A protein surface that mixes charged and nonpolar side chains poses a chemical problem: a binder must cover the nonpolar groups while compensating the polar ones for the water they lose. The target here, a bacterial tetratricopeptide repeat (TPR) protein, presented such a surface along its helices.

The target sequence was: MRDDLEDLFTDGQFKLMDEEFDEAIEIFTKVLEHDHDEGKVYQARAVAYLRKGDKEAAMHDIDKAIECNPQNPRFHYHKGAILFQQEALDEAIESLSRAIDLDPSYASAYMLRGQLYERIGDEESASADLSRAMALRKEQTKASKIVDF

The starting design, a three-helix minibinder of 81 residues, was: MSIIERLEKVAKEVLEVQNQAIEIQADPELEEKVNLAEEVVVAQKAKLIRKGVDEEKDREVVEFFERKLKSLQEKVEELKQ

Folding the sequences together gives this model.
Amino acid sequence: MRDDLEDLFTDGQFKLMDEEFDEAIEIFTKVLEHDHDEGKVYQARAVAYLRKGDKEAAMHDIDKAIECNPQNPRFHYHKGAILFQQEALDEAIESLSRAIDLDPSYASAYMLRGQLYERIGDEESASADLSRAMALRKEQTKASKIVDF
Amino acid sequence: MSIIERLEKVAKEVLEVQNQAIEIQADPELEEKVNLAEEVVVAQKAKLIRKGVDEEKDREVVEFFERKLKSLQEKVEELKQ
Repeated sequence: MRDDLEDLFTDGQFKLMDEEFDEAIEIFTKVLEHDHDEGKVYQARAVAYLRKGDKEAAMHDIDKAIECNPQNPRFHYHKGAILFQQEALDEAIESLSRAIDLDPSYASAYMLRGQLYERIGDEESASADLSRAMALRKEQTKASKIVDF
Repeated sequence: MSIIERLEKVAKEVLEVQNQAIEIQADPELEEKVNLAEEVVVAQKAKLIRKGVDEEKDREVVEFFERKLKSLQEKVEELKQ
């Protein structure tokens, strides 16, 4: 992605962090008009749509992101989050399982899948996923601190 | 403190907030806000390492992240009570 488009994408991410969802969507749409092969931009626009409550636009964009790079675990994580908001619990678990298969150290994916297992009454799987997420977060925090020695 | 060092500090503190959010079982919306902050901070750090620092622009960027981090820290602390 060109440097000027990367800067524009960053502006969109800041709007998203400020919860200015319409402005974020407008910016991401402009980026995609010039570079439509960037899965991360589709994923960011999907998050903005989901935060607005537009689940259908969010799903469309996350499917586009997966089309760009089906091996990216974050895209499957976000698809799981969209499916969870749609109350499609079994499909959400499948999507999060795909994210975990692609990155077995993806703490947020375990966290969310654990919540889904709790919702469907599978307490054993929920407890295992939540424990794994906590262990991974502690491990990742220690690694960051050790590197700074 | 340099711009890079300030951004590195933010990145580490966001990881701590992520751990705290899991410990309190924060709702999905708060978890997503914390994860977005981590993702964007890591990307900005990588960009500055690759391209170098623009002191004027990147100071504003770091200050933005420092404010968002403090807001997230306060939210997590509030929910612990």

All structures and binding effects described here were computed, not measured. Each mutant was compared with the parent sequence, meaning the best design up to that point.

## Mutant 1: position 15

Changing leucine 15 to glutamine in the binder's first helix tightened its predicted hold on the target. Leu15 had only grazed target Thr141 and Ser144, whereas Gln15 formed a hydrogen bond with Ser144. An amide probably suited these small hydroxyl-bearing neighbours better than a hydrocarbon did. The replacement was carried forward.

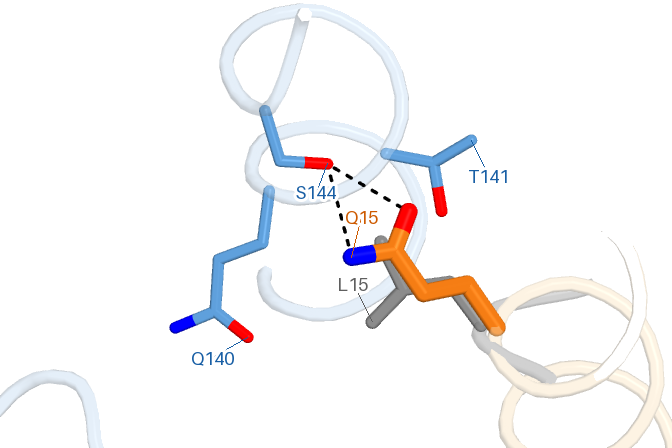
Leucine 15 to glutamine beside target Gln140, Thr141 and Ser144, with the old side chain gray, the new one orange and target residues blue. Only one of the repeated predictions is pictured each time, with dashes for its possible hydrogen bonds; only those that persist from model to model count as bonds in the text.

## Mutant 2: position 39

Following the change of glutamate 39 to alanine in the second helix, the complex was predicted to be less stable. Glu39 had formed a salt bridge with target Arg74, but alanine made no lasting contact, and binder Lys68 also stopped packing against target Asp18. Loss of the charge pair was the likeliest cause, and Glu39 was retained.

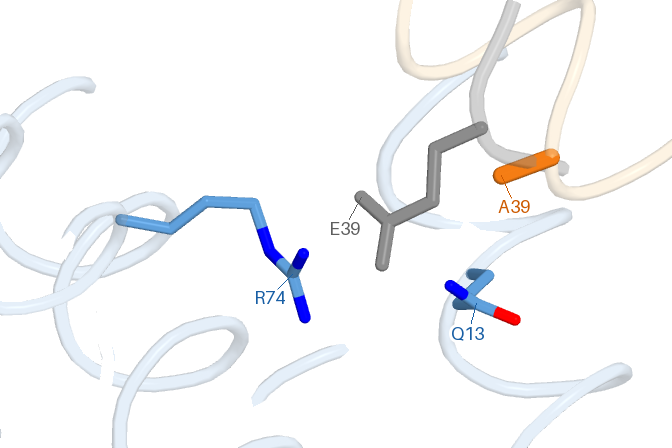
Glutamate 39 to alanine, with target Gln13 and Arg74.

## Mutant 3: position 45

In the model, lysine 45 to alanine appeared to leave binding no better or worse. This second-helix lysine had paired with target Asp148, while alanine merely brushed target Ile146. Not every salt bridge mattered equally, then, perhaps because Asp148 had another partner in binder Lys12. The parent sequence stood.

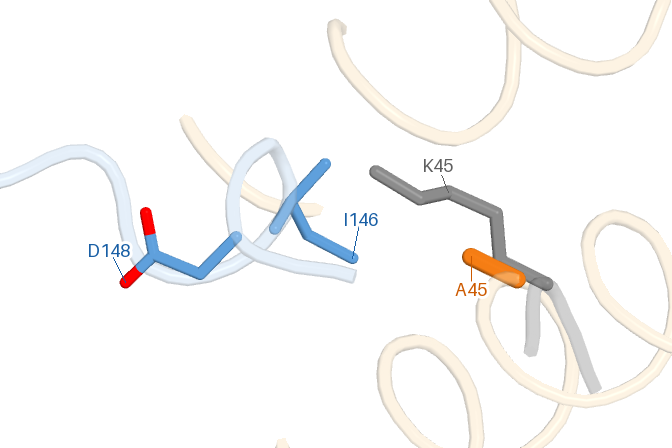
Lysine 45 to alanine, with target Ile146 and Asp148.

## Mutant 4: positions 33 and 37

Bearing lysine 33 to arginine and alanine 37 to glycine, both in the second helix, the binder was predicted to bind less strongly. Lys33 had paired with target Glu19, despite lying near the like charge of target Arg51. Arg33 lost that pairing and only skimmed Arg51, while residue 37 stayed in marginal contact with target Met17.

The binder also shifted, gaining contacts through Ala26 and Pro28 but losing some through Asn19 and Ile22. Either the missing salt bridge or glycine's tendency to loosen a helix could have been responsible. Neither replacement was kept.

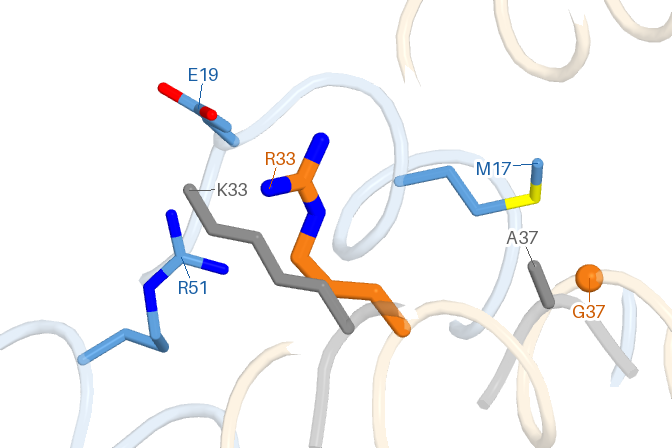
Lysine 33 to arginine and alanine 37 to glycine, with target Met17, Glu19 and Arg51.

## Mutant 5: position 18

Switching glutamine 18 to phenylalanine in the first helix gave a weaker predicted binder. Both side chains lay against target Arg137, so the ring found no new partner. Farther away, binder Lys47 gained packing while Val40 and Lys68 lost some. A flexible amide may have suited the charged arginine better, although the local contacts did not settle the matter. Gln18 stayed.

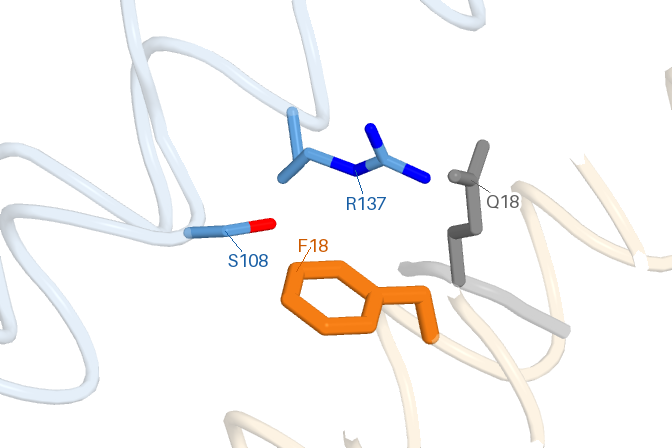
Glutamine 18 to phenylalanine, with target Ser108 and Arg137.

## Mutant 6: positions 22 and 64

Together, isoleucine 22 to valine and phenylalanine 64 to histidine made the modelled grip tighter than that of the parent sequence. In the first helix, the smaller Val22 preserved packing against target Met111, Ala133, Met134 and Arg137. In the third, Phe64 had rested against target Phe14, Met17 and Asp18. His64 kept the contact with Phe14, gave up Met17 and hydrogen bonded to Asp18.

Salt bridges rearranged as well: binder Lys47 switched from target Asp7 to Asp11, binder Arg50 paired with Asp7, and binder Lys68 lost Asp18. The gain could not be assigned to either replacement alone, and both were carried forward.

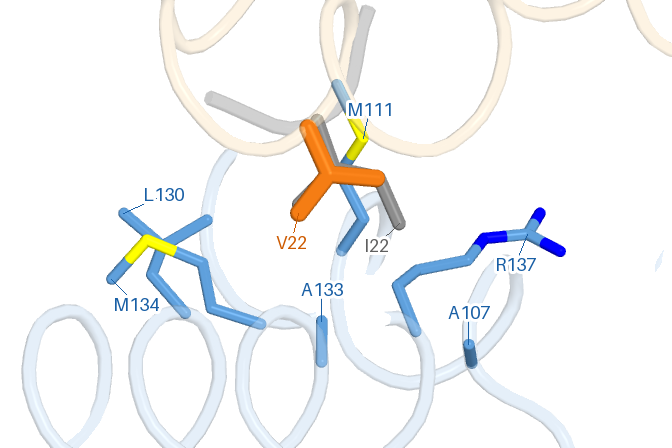
Isoleucine 22 to valine, with target residues including Met111, Ala133, Met134 and Arg137.

## Mutant 7: position 8

After the change of glutamate 8 to aspartate, the computed complex was about equally stable. Neither acid made a persistent contact with the target from this early part of the first helix, so shortening the side chain presumably had little to disturb. The replacement was not adopted.

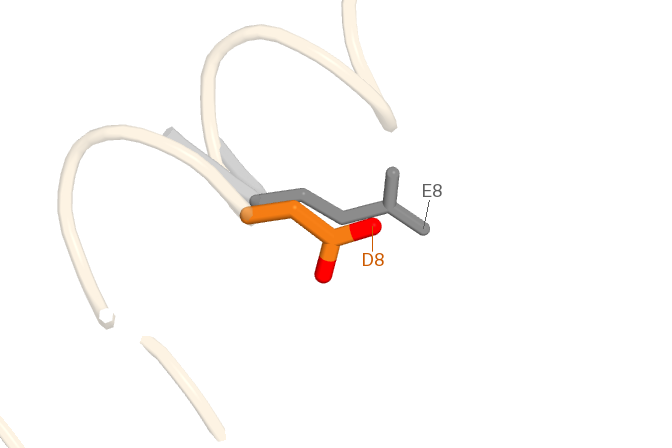
Glutamate 8 to aspartate, with no target residue near enough to draw.

## Mutant 8: positions 36 and 50

In the model, leucine 36 to phenylalanine with arginine 50 to proline left the binder far worse at binding. Both sites lay in the second helix. Phe36 touched target Leu16 and Met17, as leucine had. Pro50 lost the arginine's packing against target Asp3 and its salt bridge with Asp7, although binder Lys47 and Lys57 now paired with Asp7.

Proline lacks the backbone hydrogen that helical bonding requires, and the bulkier ring may have fitted poorly, but their effects were not separated. Both were discarded.

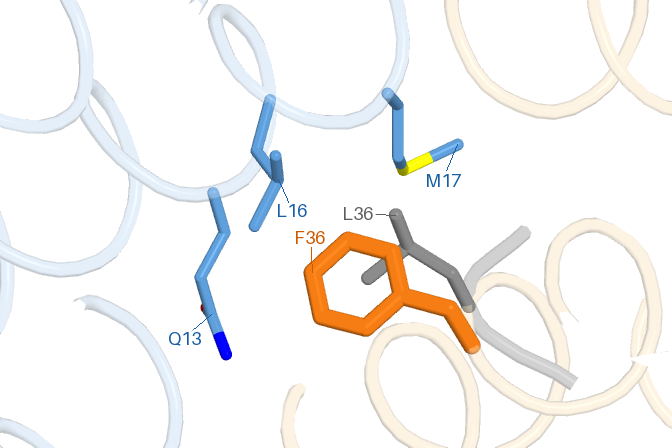
Leucine 36 to phenylalanine, with target Gln13, Leu16 and Met17.

## Mutant 9: position 68

Carrying lysine 68 to arginine in its third helix, the binder was expected to bind less strongly. Both residues hydrogen bonded to the backbone of target Met17, but only lysine also packed against that residue. The charge was unchanged, which suggested that the broad guanidinium group fitted less well than lysine's slender chain. Lys68 was retained.

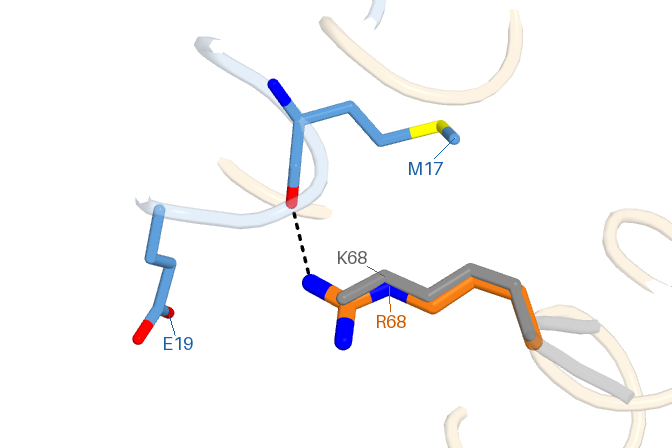
Lysine 68 to arginine, with target Met17 and Glu19.

## Mutant 10: position 19

Converting asparagine 19 to leucine in the first helix produced a stronger predicted binder. Asn19 had touched target Arg137 and hydrogen bonded to Thr141. Leu19 gave up that bond but lay against Arg137, Lys138 and Thr141. Nearby, binder Gln15 and Glu16 gained packing and Gln18 gained a hydrogen bond to Arg137, while Val22 and Glu31 lost interactions with that arginine.

Arginine and lysine carry long hydrocarbon stems beneath their charges, and these probably offered leucine a nonpolar surface. The replacement joined the parent sequence.

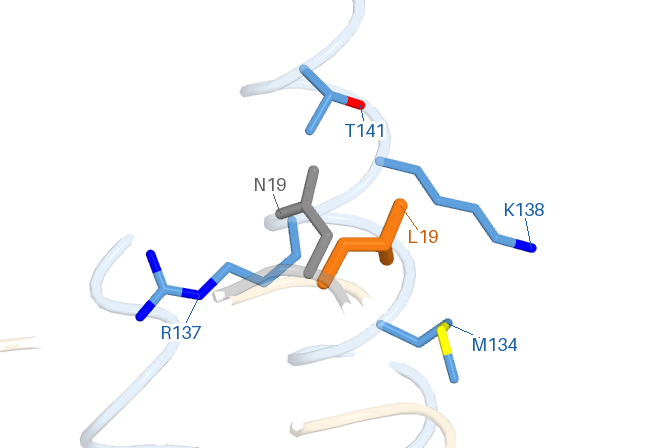
Asparagine 19 to leucine, with target Met134, Arg137, Lys138 and Thr141.

## Mutant 11: position 35

Lengthening asparagine 35 to glutamine loosened the predicted hold on the target. From the second helix, Asn35 had hydrogen bonded to target Ser108 and Arg137, whereas Gln35 made only glancing contact with these and Arg74. Hydrogen bonds depend on distance and angle, and the extra methylene probably carried the amide out of position. Asn35 was kept.

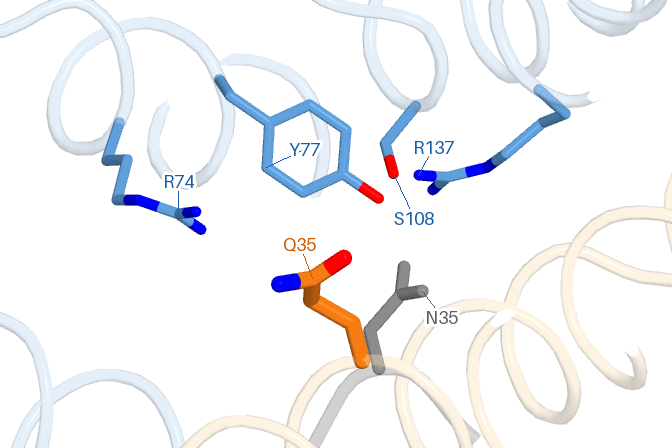
Asparagine 35 to glutamine, with target Arg74, Tyr77, Ser108 and Arg137.

## Mutant 12: position 8

When glutamate 8 to aspartate was repeated in the newer parent sequence, the modelled complex was again about as stable as before. Neither side chain engaged the target in any sustained way, and Glu8 remained.

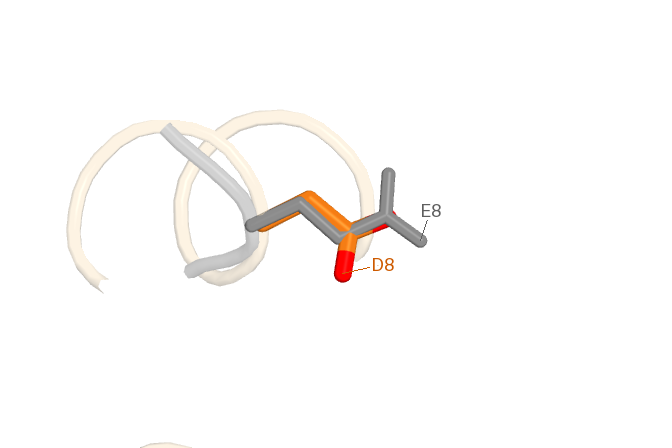
Glutamate 8 to aspartate, with no target residue within drawing range.

## Mutant 13: positions 36 and 50

In the model, leucine 36 to glutamine with arginine 50 to leucine appeared to worsen binding. Gln36 still lay against target Leu16 and Met17 and added a hydrogen bond to Arg51. Leu50 lost the salt bridge with target Asp7, which binder Lys47 took up. Salt bridges from binder Lys12 and Glu29 also disappeared.

A polar amide on a nonpolar patch may have been costly, as may the loss of Arg50, which this mutant shared with mutant 8. Neither position was tested alone, and the parent sequence was kept.

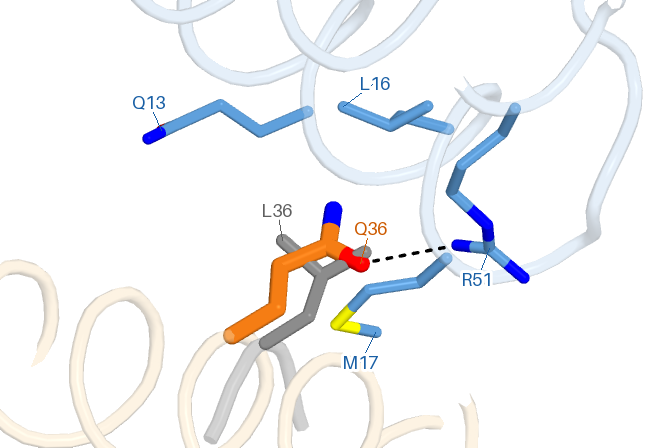
Leucine 36 to glutamine, with target Gln13, Leu16, Met17 and Arg51.

## Mutant 14: positions 8 and 64

Bearing glutamate 8 to aspartate and histidine 64 to phenylalanine, the binder had essentially unchanged predicted affinity. Residue 8 again found no partner. Phe64 kept the packing against target Phe14 and Asp18, and traded the hydrogen bond to Asp18 for contact with Met17.

Since Asp8 alone had been neutral, the two rings seemed about equally suitable. This hinted that Val22 had contributed to the gain in mutant 6, though the parent sequence had since changed. Neither replacement was adopted.

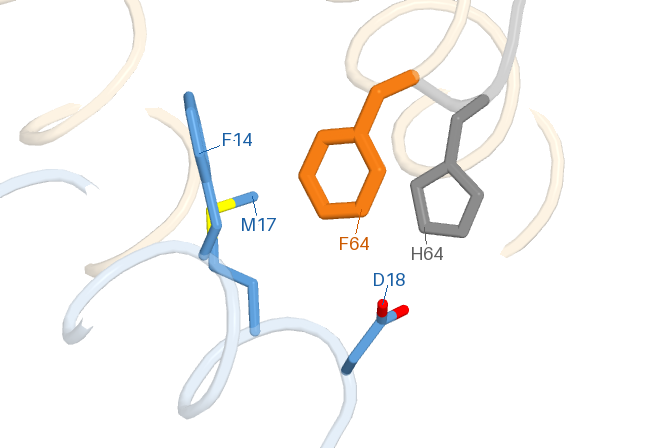
Histidine 64 to phenylalanine, with target Phe14, Met17 and Asp18.

## Mutant 15: positions 32 and 39

With glutamate 32 to leucine and glutamate 39 to aspartate in its second helix, the mutant was computed to bind much like the parent sequence. Glu32 had scarcely reached target Val47, Tyr77 and His78. Leu32 settled against Val47 and Arg51, while binder Glu29 lost its salbridge partner in Arg51. Asp39 preserved the pairing with target Arg74, consistent with the idea that alanine had suffered there for lack of charge. Gains and losses may have offset each other, and neither replacement was kept.

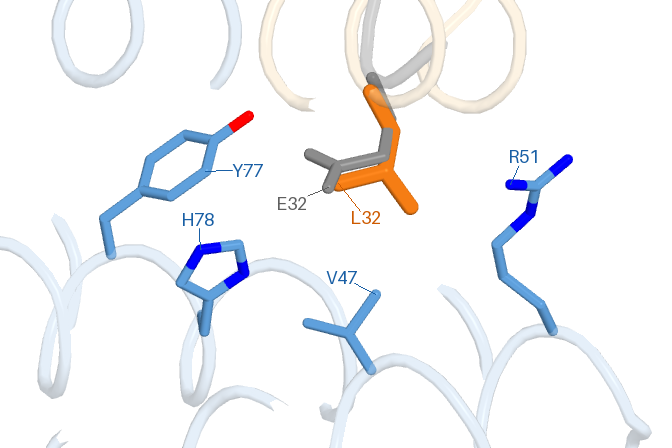
Glutamate 32 to leucine, with target Val47, Arg51, Tyr77 and His78.

## Mutant 16: position 31

Changing glutamate 31 to valine left the predicted hold about as it was. Both side chains reached target Met111 from the second helix, suggesting that this contact needed no charge. Binder Glu32 gained a hydrogen bond to target Tyr77, while binder Glu23 and Glu29 each lost an interaction. Glu31 stayed.

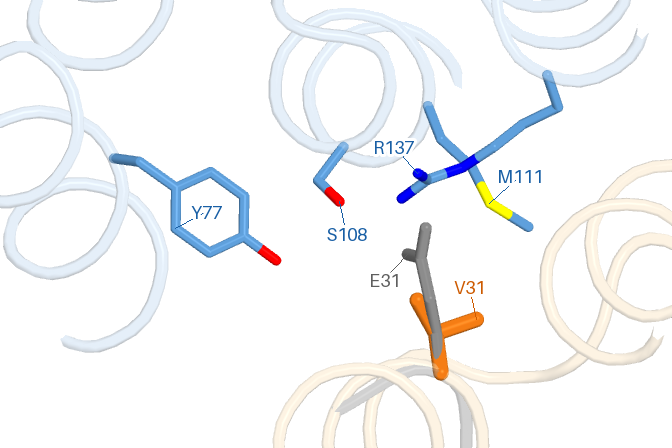
Glutamate 31 to valine, with target Tyr77, Ser108, Met111 and Arg137.

## Mutant 17: position 60

Following the change of glutamate 60 to proline in the third helix, the complex was predicted to be about equally stable. Neither residue maintained contact with the target, although binder Lys47 lost its packing against target Thr10. Proline is often tolerated near the start of a helix, which may have applied here. It was not carried forward.

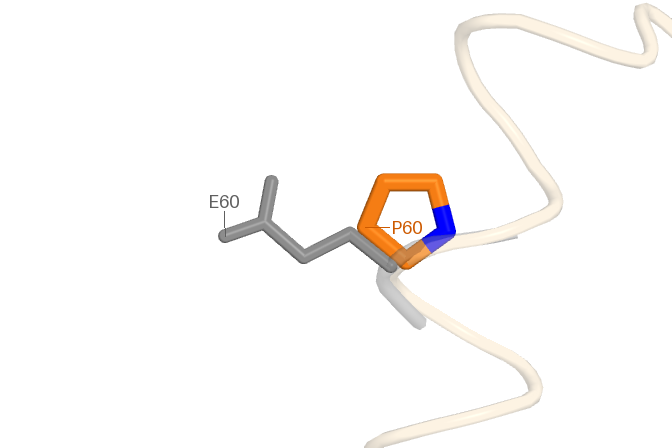
Glutamate 60 to proline, with no target residue close enough to show.

## What the predictions favored

The best design was mutant 10, which combined leucine 15 to glutamine, asparagine 19 to leucine, isoleucine 22 to valine and phenylalanine 64 to histidine. It was predicted to bind far better than the starting design, with a confidently modelled interface.

Its sequence was: MSIIERLEKVAKEVQEVQLQAVEIQADPELEEKVNLAEEVVVAQKAKLIRKGVDEEKDREVVEHFERKLKSLQEKVEELKQ

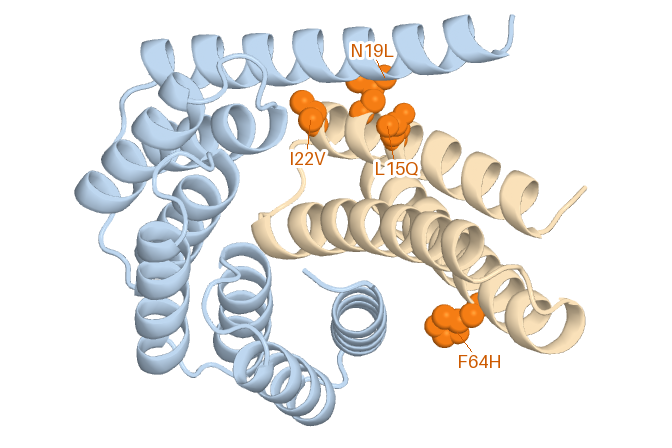
The final complex, with the target pale blue, the binder pale orange and side chains that differ from the start as orange spheres.

Along the binder's first helix, the predictions favored glutamine at 15 and 18, hydrogen bonding to target Ser144 and Arg137, and leucine at 19 against the stems of Arg137 and Lys138. A branched nonpolar residue at 22 covered target Met111, Ala133 and Met134. In the second helix, they favored the short amide of Asn35 and an acid at 39 facing target Arg74.

The target's nonpolar patch of Phe14, Leu16 and Met17 was covered by binder Leu36, Val40, Val61, Phe65 and Lys68, with either histidine or phenylalanine at 64. Binder Lys33, Lys47, Arg50 and Lys51 met the surrounding acids, although their individual contributions were not isolated. Positions 8, 31, 32, 45 and 60 tolerated the replacements tried.

The predictions argued against phenylalanine at 18, a longer amide at 35, loss of the acid at 39 and arginine at 68. They also disfavored the paired replacements at 33 and 37 and at 36 and 50, above all phenylalanine at 36 combined with proline at 50.